The target is the 8-oxo-dGTP diphosphatase from Sphingomonas.

Target sequence: MVRDPPRARGDVARFGASCMTDPIGAAVAVGAIIARDGRLLLGLRSPYRRRCPGRWDLPGGHVEDGETVVEAARRELMEEIGIIAERIGLLVTLNLLDVGGRPMLLSIMRVAEWRGSPTLRDHEHVALGWFTPDAAAELPDLAVDAYRPVFGRLRLNSF

Starting minibinder sequence: MLDLLNELREKIKSGAEPKEIDKAAQKLALALKAANSLDTRKEVGREVMAESDEEVKMQLKMLVLRYAFKYDNELGPTMYFIFAELKRQQ

Backbone model:
């Protein structure tokens, strides 16, 4: 769902619809970009998920109370794919609106250093795939439409 | 190749144990990798998408993708785009 940006915030850009938004009010979430051999990692959401079924997404999730975006990204990466993220920085914050018009802040994090081998640790995703940024931007079923311009401008050699 | 797909389909429809369903799915994905044939991959894709039972089709797609991506960096994306193109044509 696309809406005009709130005037009170000035130049907040309009973003595409997001099927990731769930909570009433402003939700805060992270998505983590990890890179290997010029490719970024995405997870294919289970077709049985209530939100964004069967869509490609960054590893991540909601930021919990008392947690920074860095802490949330580190936690989610260990929980979902079993990697230890060691150097994490903010790449961009997306201002999204859910289908009900409620705001959601999604912090996309760059993970410059990490250890381990990404593996599926639960049933929330059915597959993990490594995509070049251009291939990721062209996927027909992304969980967040606003990922497309982010992936399309991404330069993984600066990670 | 279609006999391996039919084995998987029948295990899903009969409610076989999850381990047996996964084993059949792994066997299919490894055969798709070994055959290394776009025509064969498209044939399997068409047969999966032709399944009339929506729940069985969903499970077939999920399992094909899970093990295709697990076993090969080219097979996974190939099967995904085959499914996406077939869906677009419907």
């Amino acid at each position: 769902m696309v809406r005009d940006p709130p005037r009170a915030r000035g130049d907040v850009a309009r973003f595409g619809a997001s099927c990731m938004t769930d909570p009433i009010g402003a939700a805060v979430a992270v998505g983590a970009i990890i890179a290997r051999d010029g490719r970024l990692l995405l997870g294919l959401r289970s077709p049985y998920r209530r939100r964004c079924p069967g869509r490609w997404d960054l590893p991540g999730g909601h930021v919990e109370d008392g947690e920074t975006v860095v802490e949330a990204a580190r936690r989610e990466l260990m929980e979902e794919i079993g990697i230890i993220a060691e150097r994490i920085g903010l790449l961009v914050t997306l201002n999204l609106l859910d289908v009900g018009g409620r705001p959601m802040l999604l912090s996309i994090m760059r993970v410059a250093e990490w250890r381990g081998s990404p593996t599926l640790r639960d049933h929330e995703h059915v597959a993990l795939g490594w995509f070049t940024p251009d291939a990721a931007a062209e996927l027909p079923d992304l969980a967040v439409d606003a990922y497309r311009p982010v992936f399309g401008r991404l330069r993984l050699n600066s990670f | 190749m279609l006999d391996l797909l039919n084995e998987l389909r029948e295990k899903i429809k009969s409610g076989a144990e999850p381990k047996e369903i996964d084993k059949a799915a792994q066997k299919l994905a490894l055969a798709l990798k070994a055959a290394n044939s776009l025509d064969t991959r498209k044939e399997v894709g068409r047969e999966v998408m032709a399944e009339s039972d929506e729940e069985v089709k969903m499970q077939l797609k999920m399992l094909v993708l899970r093990y295709a991506f697990k076993y090969d960096n080219e097979l996974g994306p190939t099967m995904y785009f085959i499914f996406a193109e077939l869906k677009r044509q419907q």

All structures and binding outcomes here come from computed models, not from measurements.

The first mutant carries R66H, in the binder's fourth helix, and is predicted to bind far better. R66 rests against the target's V126, a strand residue, and hydrogen bonds to its backbone. H66 keeps that bond. A compact ring may reach the backbone with less loss of freedom than a long, flexible arginine, but no new contact accounts for so large a gain. This mutant becomes the parent sequence.

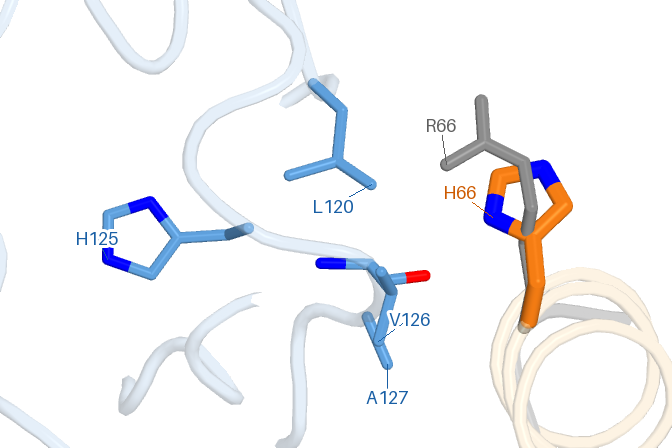
R66H near target residues H125, V126 and A127, with the old side chain in gray, the new one in orange and the target's residues in blue. The close-ups each come from a single predicted structure, whose polar contacts are dashed; a bond that most other predictions lack is treated as absent in the text.

With Y80K, in the fifth helix, predicted binding is much weaker. Y80 lies against the target's W56, L139 and P140 and hydrogen bonds to D141, whereas the lysine mutant has no reliable modelled pose. Lysine could in principle pair with D141, but it probably cannot replace a broad ring against three nonpolar neighbors. Y80 stays.

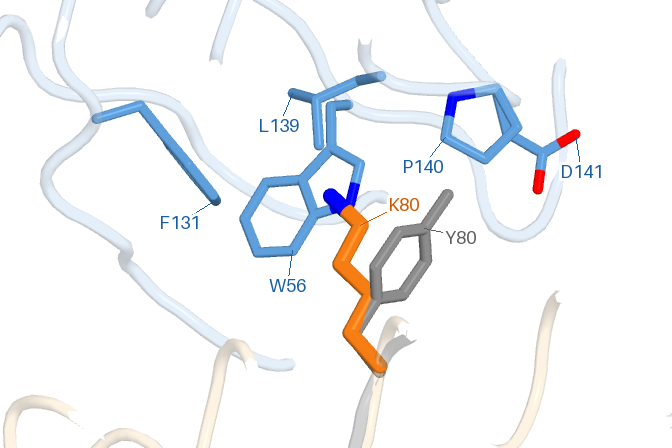
Y80K laid onto the parent's pose, beside target residues W56, L139, P140 and D141.

Next come F81Y and A84Y together, and predicted affinity increases. F81 touches only the target's L139, while Y81 reaches P140 as well. One helical turn along, A84 just grazes P140, while Y84 packs against it. Aromatic faces sit well on proline rings, so fuller coverage of this target loop is a plausible explanation, although neither mutation can be credited alone. Both join the parent sequence.

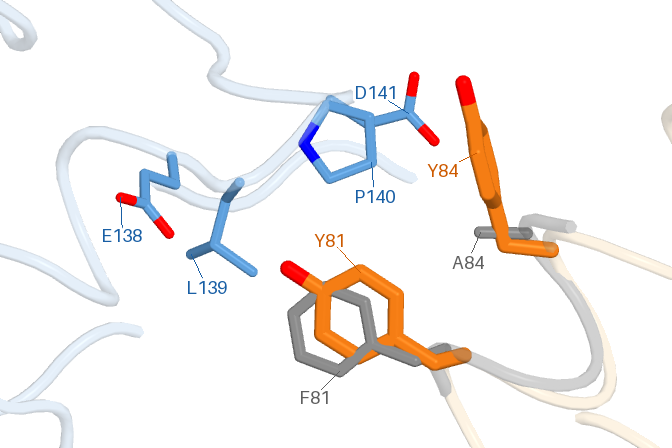
F81Y and A84Y beside the target stretch from E138 to D141.

L65R is predicted to be severely damaging. In the parent, L65 makes only glancing contact with the target's L44 and A127, and with arginine there the model cannot place the binder with confidence. Light contact evidently does not make a position free to change. A charge may be poorly accommodated beside these nonpolar residues, so the leucine is retained.

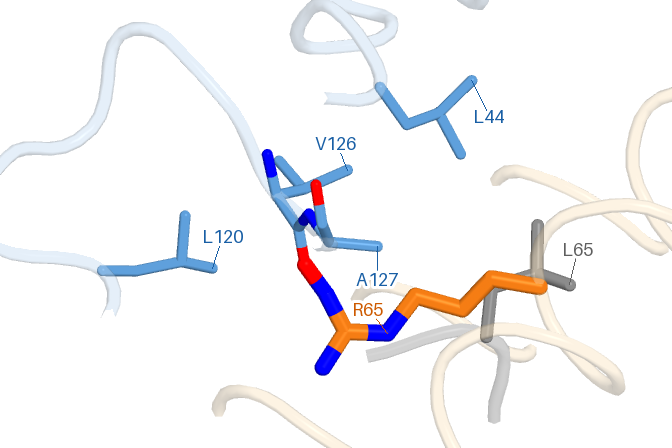
L65R with target residues L44, L120, V126 and A127.

F69Y adds just a hydroxyl, and predicted affinity decreases sharply. F69 covers the target's W56, A127, L128, G129 and F131. Y69 keeps three of these partners but loses L128 and F131, and elsewhere the binder's Y81 comes away from P140. The likely reading is that this patch has neither room nor a partner for the hydroxyl, so the ring shifts and disturbs other contacts. The parent keeps F69.

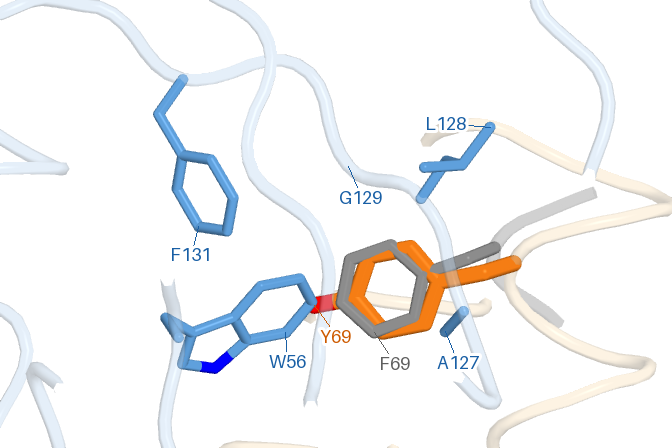
F69Y against target residues W56, A127, L128, G129 and F131.

The H66F mutant is predicted to bind far worse. In the current parent, H66 both touches the target's V126 and hydrogen bonds to its backbone, while the mutant yields no dependable pose. Phenylalanine offers a ring but no polar atoms, which suggests that the backbone bond, available to both histidine and arginine, matters here. H66 remains.

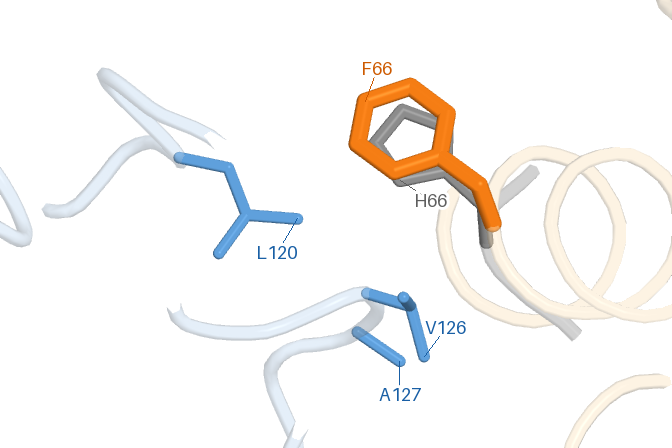
H66F near target residues L120, V126 and A127.

Combining E55M with Y80F makes predicted binding much weaker. The binder's E55 lies against the target's Y48 and hydrogen bonds to it, and Y80 bonds to D141 at the other end of the site. Both mutations swap a polar group for a nonpolar side chain, and the binder's placement becomes uncertain. Losing either bond could be responsible, but the pair cannot tell us which. Neither mutation is kept.

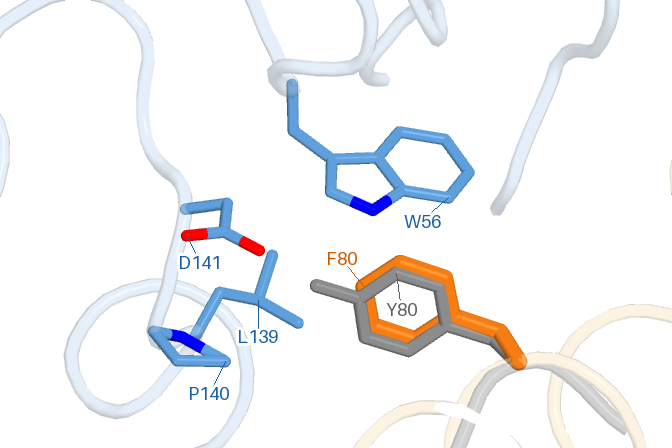
The Y80F mutation beside target residues W56, L139, P140 and D141.

For H66R with Y81F, two returns to starting residues, predicted affinity decreases. R66 actually touches more of the target than H66, adding packing with L120 and a bond to the H125 backbone while holding on to V126. F81 meets L139 and P140 just as Y81 does. The contacts therefore do not explain the loss. It agrees with the earlier preference for histidine, though Y81F may contribute too, and the parent sequence is unchanged.

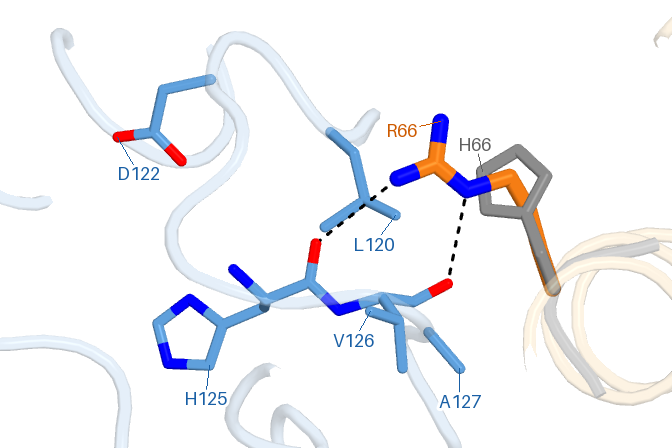
The H66R mutation among target residues L120, D122, H125, V126 and A127.

F69M is predicted to be strongly damaging. The parent's ring spans the target from W56 to the strand carrying A127 through F131, but no trustworthy pose emerges with methionine. Being hydrophobic seems not to be enough: a flexible chain presumably cannot reproduce the flat, rigid surface of phenylalanine. The mutation is dropped.

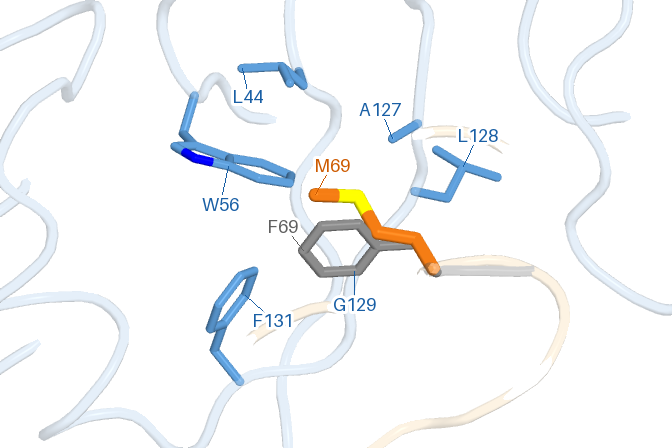
F69M laid onto the parent's pose, with target residues L44, W56, A127, G129 and F131.

With L65E, the binder is predicted to bind much worse. The leucine's light contact with the target's L44 and A127 gives way to a complex that cannot be modelled confidently. Since both charges fare badly, the trouble is probably charge itself in a nonpolar setting, or the loss of a leucine that supports the binder's own fold. L65 is kept.

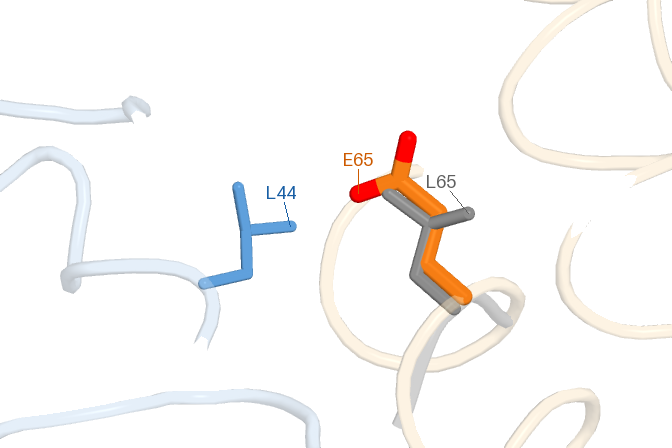
L65E laid onto the parent's pose, next to target residue L44.

P77Q, in the fifth helix, is predicted to be advantageous. P77 only brushes the target's F131, while Q77 packs against it and hydrogen bonds to the backbone of W130. The binder's N73 also gains contact with W130. Glutamine's amide suits an exposed strand backbone, offering a bond that the proline side chain cannot make, and removing proline may also relax the helix. P77Q is carried into the parent sequence.

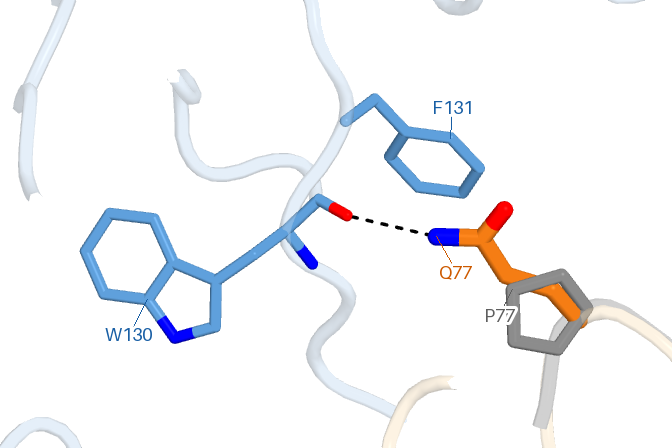
P77Q beside target residues W130 and F131.

M62F is predicted to be tolerated, with binding about the same. M62 touches the target's P47, Y48 and V126. F62 keeps P47 and V126, gives up Y48 and picks up L44 and G54, while the binder's L65 settles against L44. These gains and losses may roughly cancel, in a spot that appears to accept more than one hydrophobic shape. With no clear benefit, M62 stays.

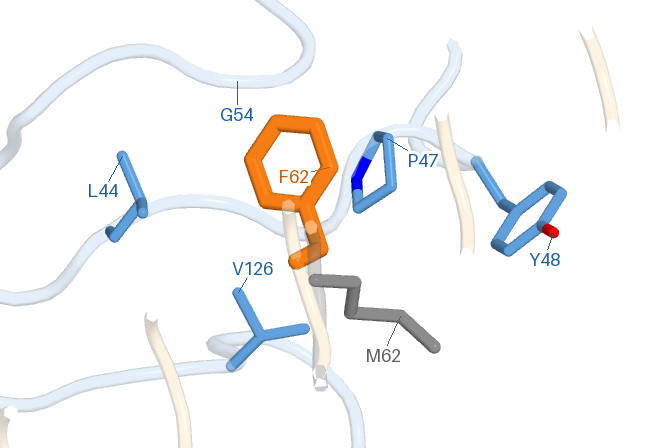
M62F among target residues L44, P47, Y48, G54 and V126.

Predicted affinity decreases steeply with F69A. A methyl group cannot cover the surface that F69 occupies on the target's W56, F131 and neighboring strand residues, and the pose is no longer well defined. Together with the tyrosine and methionine mutants, this points to a need for phenylalanine's particular size, shape and nonpolar edge. The parent is left as it is.

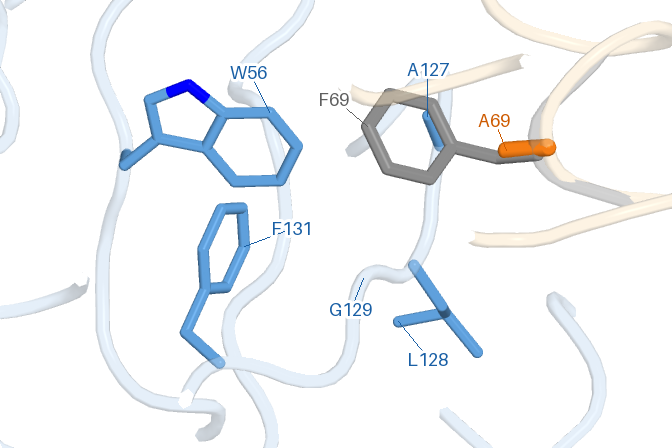
F69A laid onto the parent's pose, over target residues W56, A127, L128, G129 and F131.

The mutant pairing H66R with Y80I is predicted to bind worse. Here R66 touches the target's V126 without the backbone bond. I80 keeps W56, L139 and P140 and adds F131, but cannot bond to D141. Elsewhere on the binder, L65 gains contact with L44, M62 loses Y48 and F69 loses A127. The added nonpolar contact apparently fails to offset the missing bonds and shifted packing, though the blame cannot be divided between the mutations. Both are discarded.

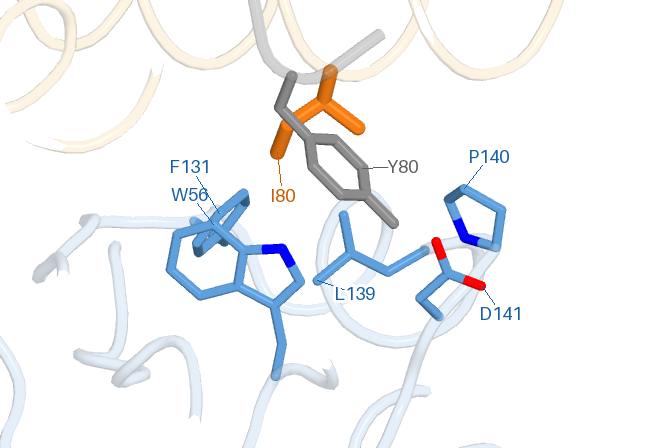
The Y80I mutation with target residues W56, F131, L139, P140 and D141.

Y80H gives weaker predicted binding. H80 keeps the hydrogen bond to the target's D141 and the packing on W56, and even adds a bond to W56. However, it no longer covers L139 or P140, and the binder's Y81 also loses P140. Hydrogen bonding alone thus seems insufficient, and tyrosine probably suits the site because it combines a polar tip with a larger ring. Y80 is retained.

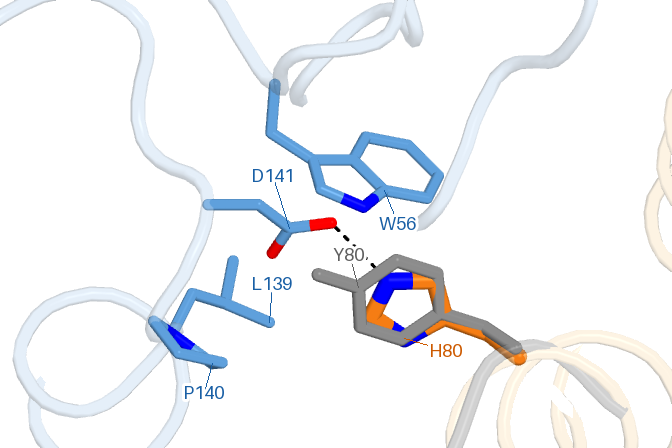
Y80H beside target residues W56, L139, P140 and D141.

The best design overall carries R66H, P77Q, F81Y and A84Y. It has a confidently modelled interface and is predicted to bind far better than the starting minibinder.

Final sequence: MLDLLNELREKIKSGAEPKEIDKAAQKLALALKAANSLDTRKEVGREVMAESDEEVKMQLKMLVLHYAFKYDNELGQTMYYIFYELKRQQ

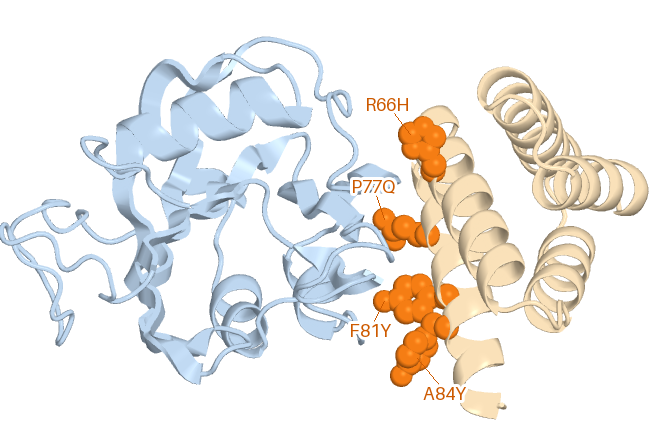
The whole final complex, with the target in pale blue, the binder in pale orange and the side chains that differ from the start as orange spheres.

For this target, the predictions favor close nonpolar packing flanked by hydrogen bonds to strand backbone. Binder position 69 is best as phenylalanine, over the target's W56, A127, L128, G129 and F131. Position 80 is best as tyrosine, covering W56, L139 and P140 while reaching D141. Histidine is preferred at 66 for the V126 backbone, and glutamine at 77 for the W130 backbone, which N73 also bonds to in the final model. Tyrosines at 81 and 84 are favored as a pair against P140. At the other end, the binder's E55, M58 and M62 meet the target's P47 and Y48 loop, with either methionine or phenylalanine acceptable at 62.

The predictions argue against charge at 65, a ring without polar atoms at 66, lysine or histidine at 80, and any of tyrosine, methionine or alanine at 69. They also caution against removing the polar groups at 55 and 80 together, and against assuming that extra contacts will mean stronger predicted binding.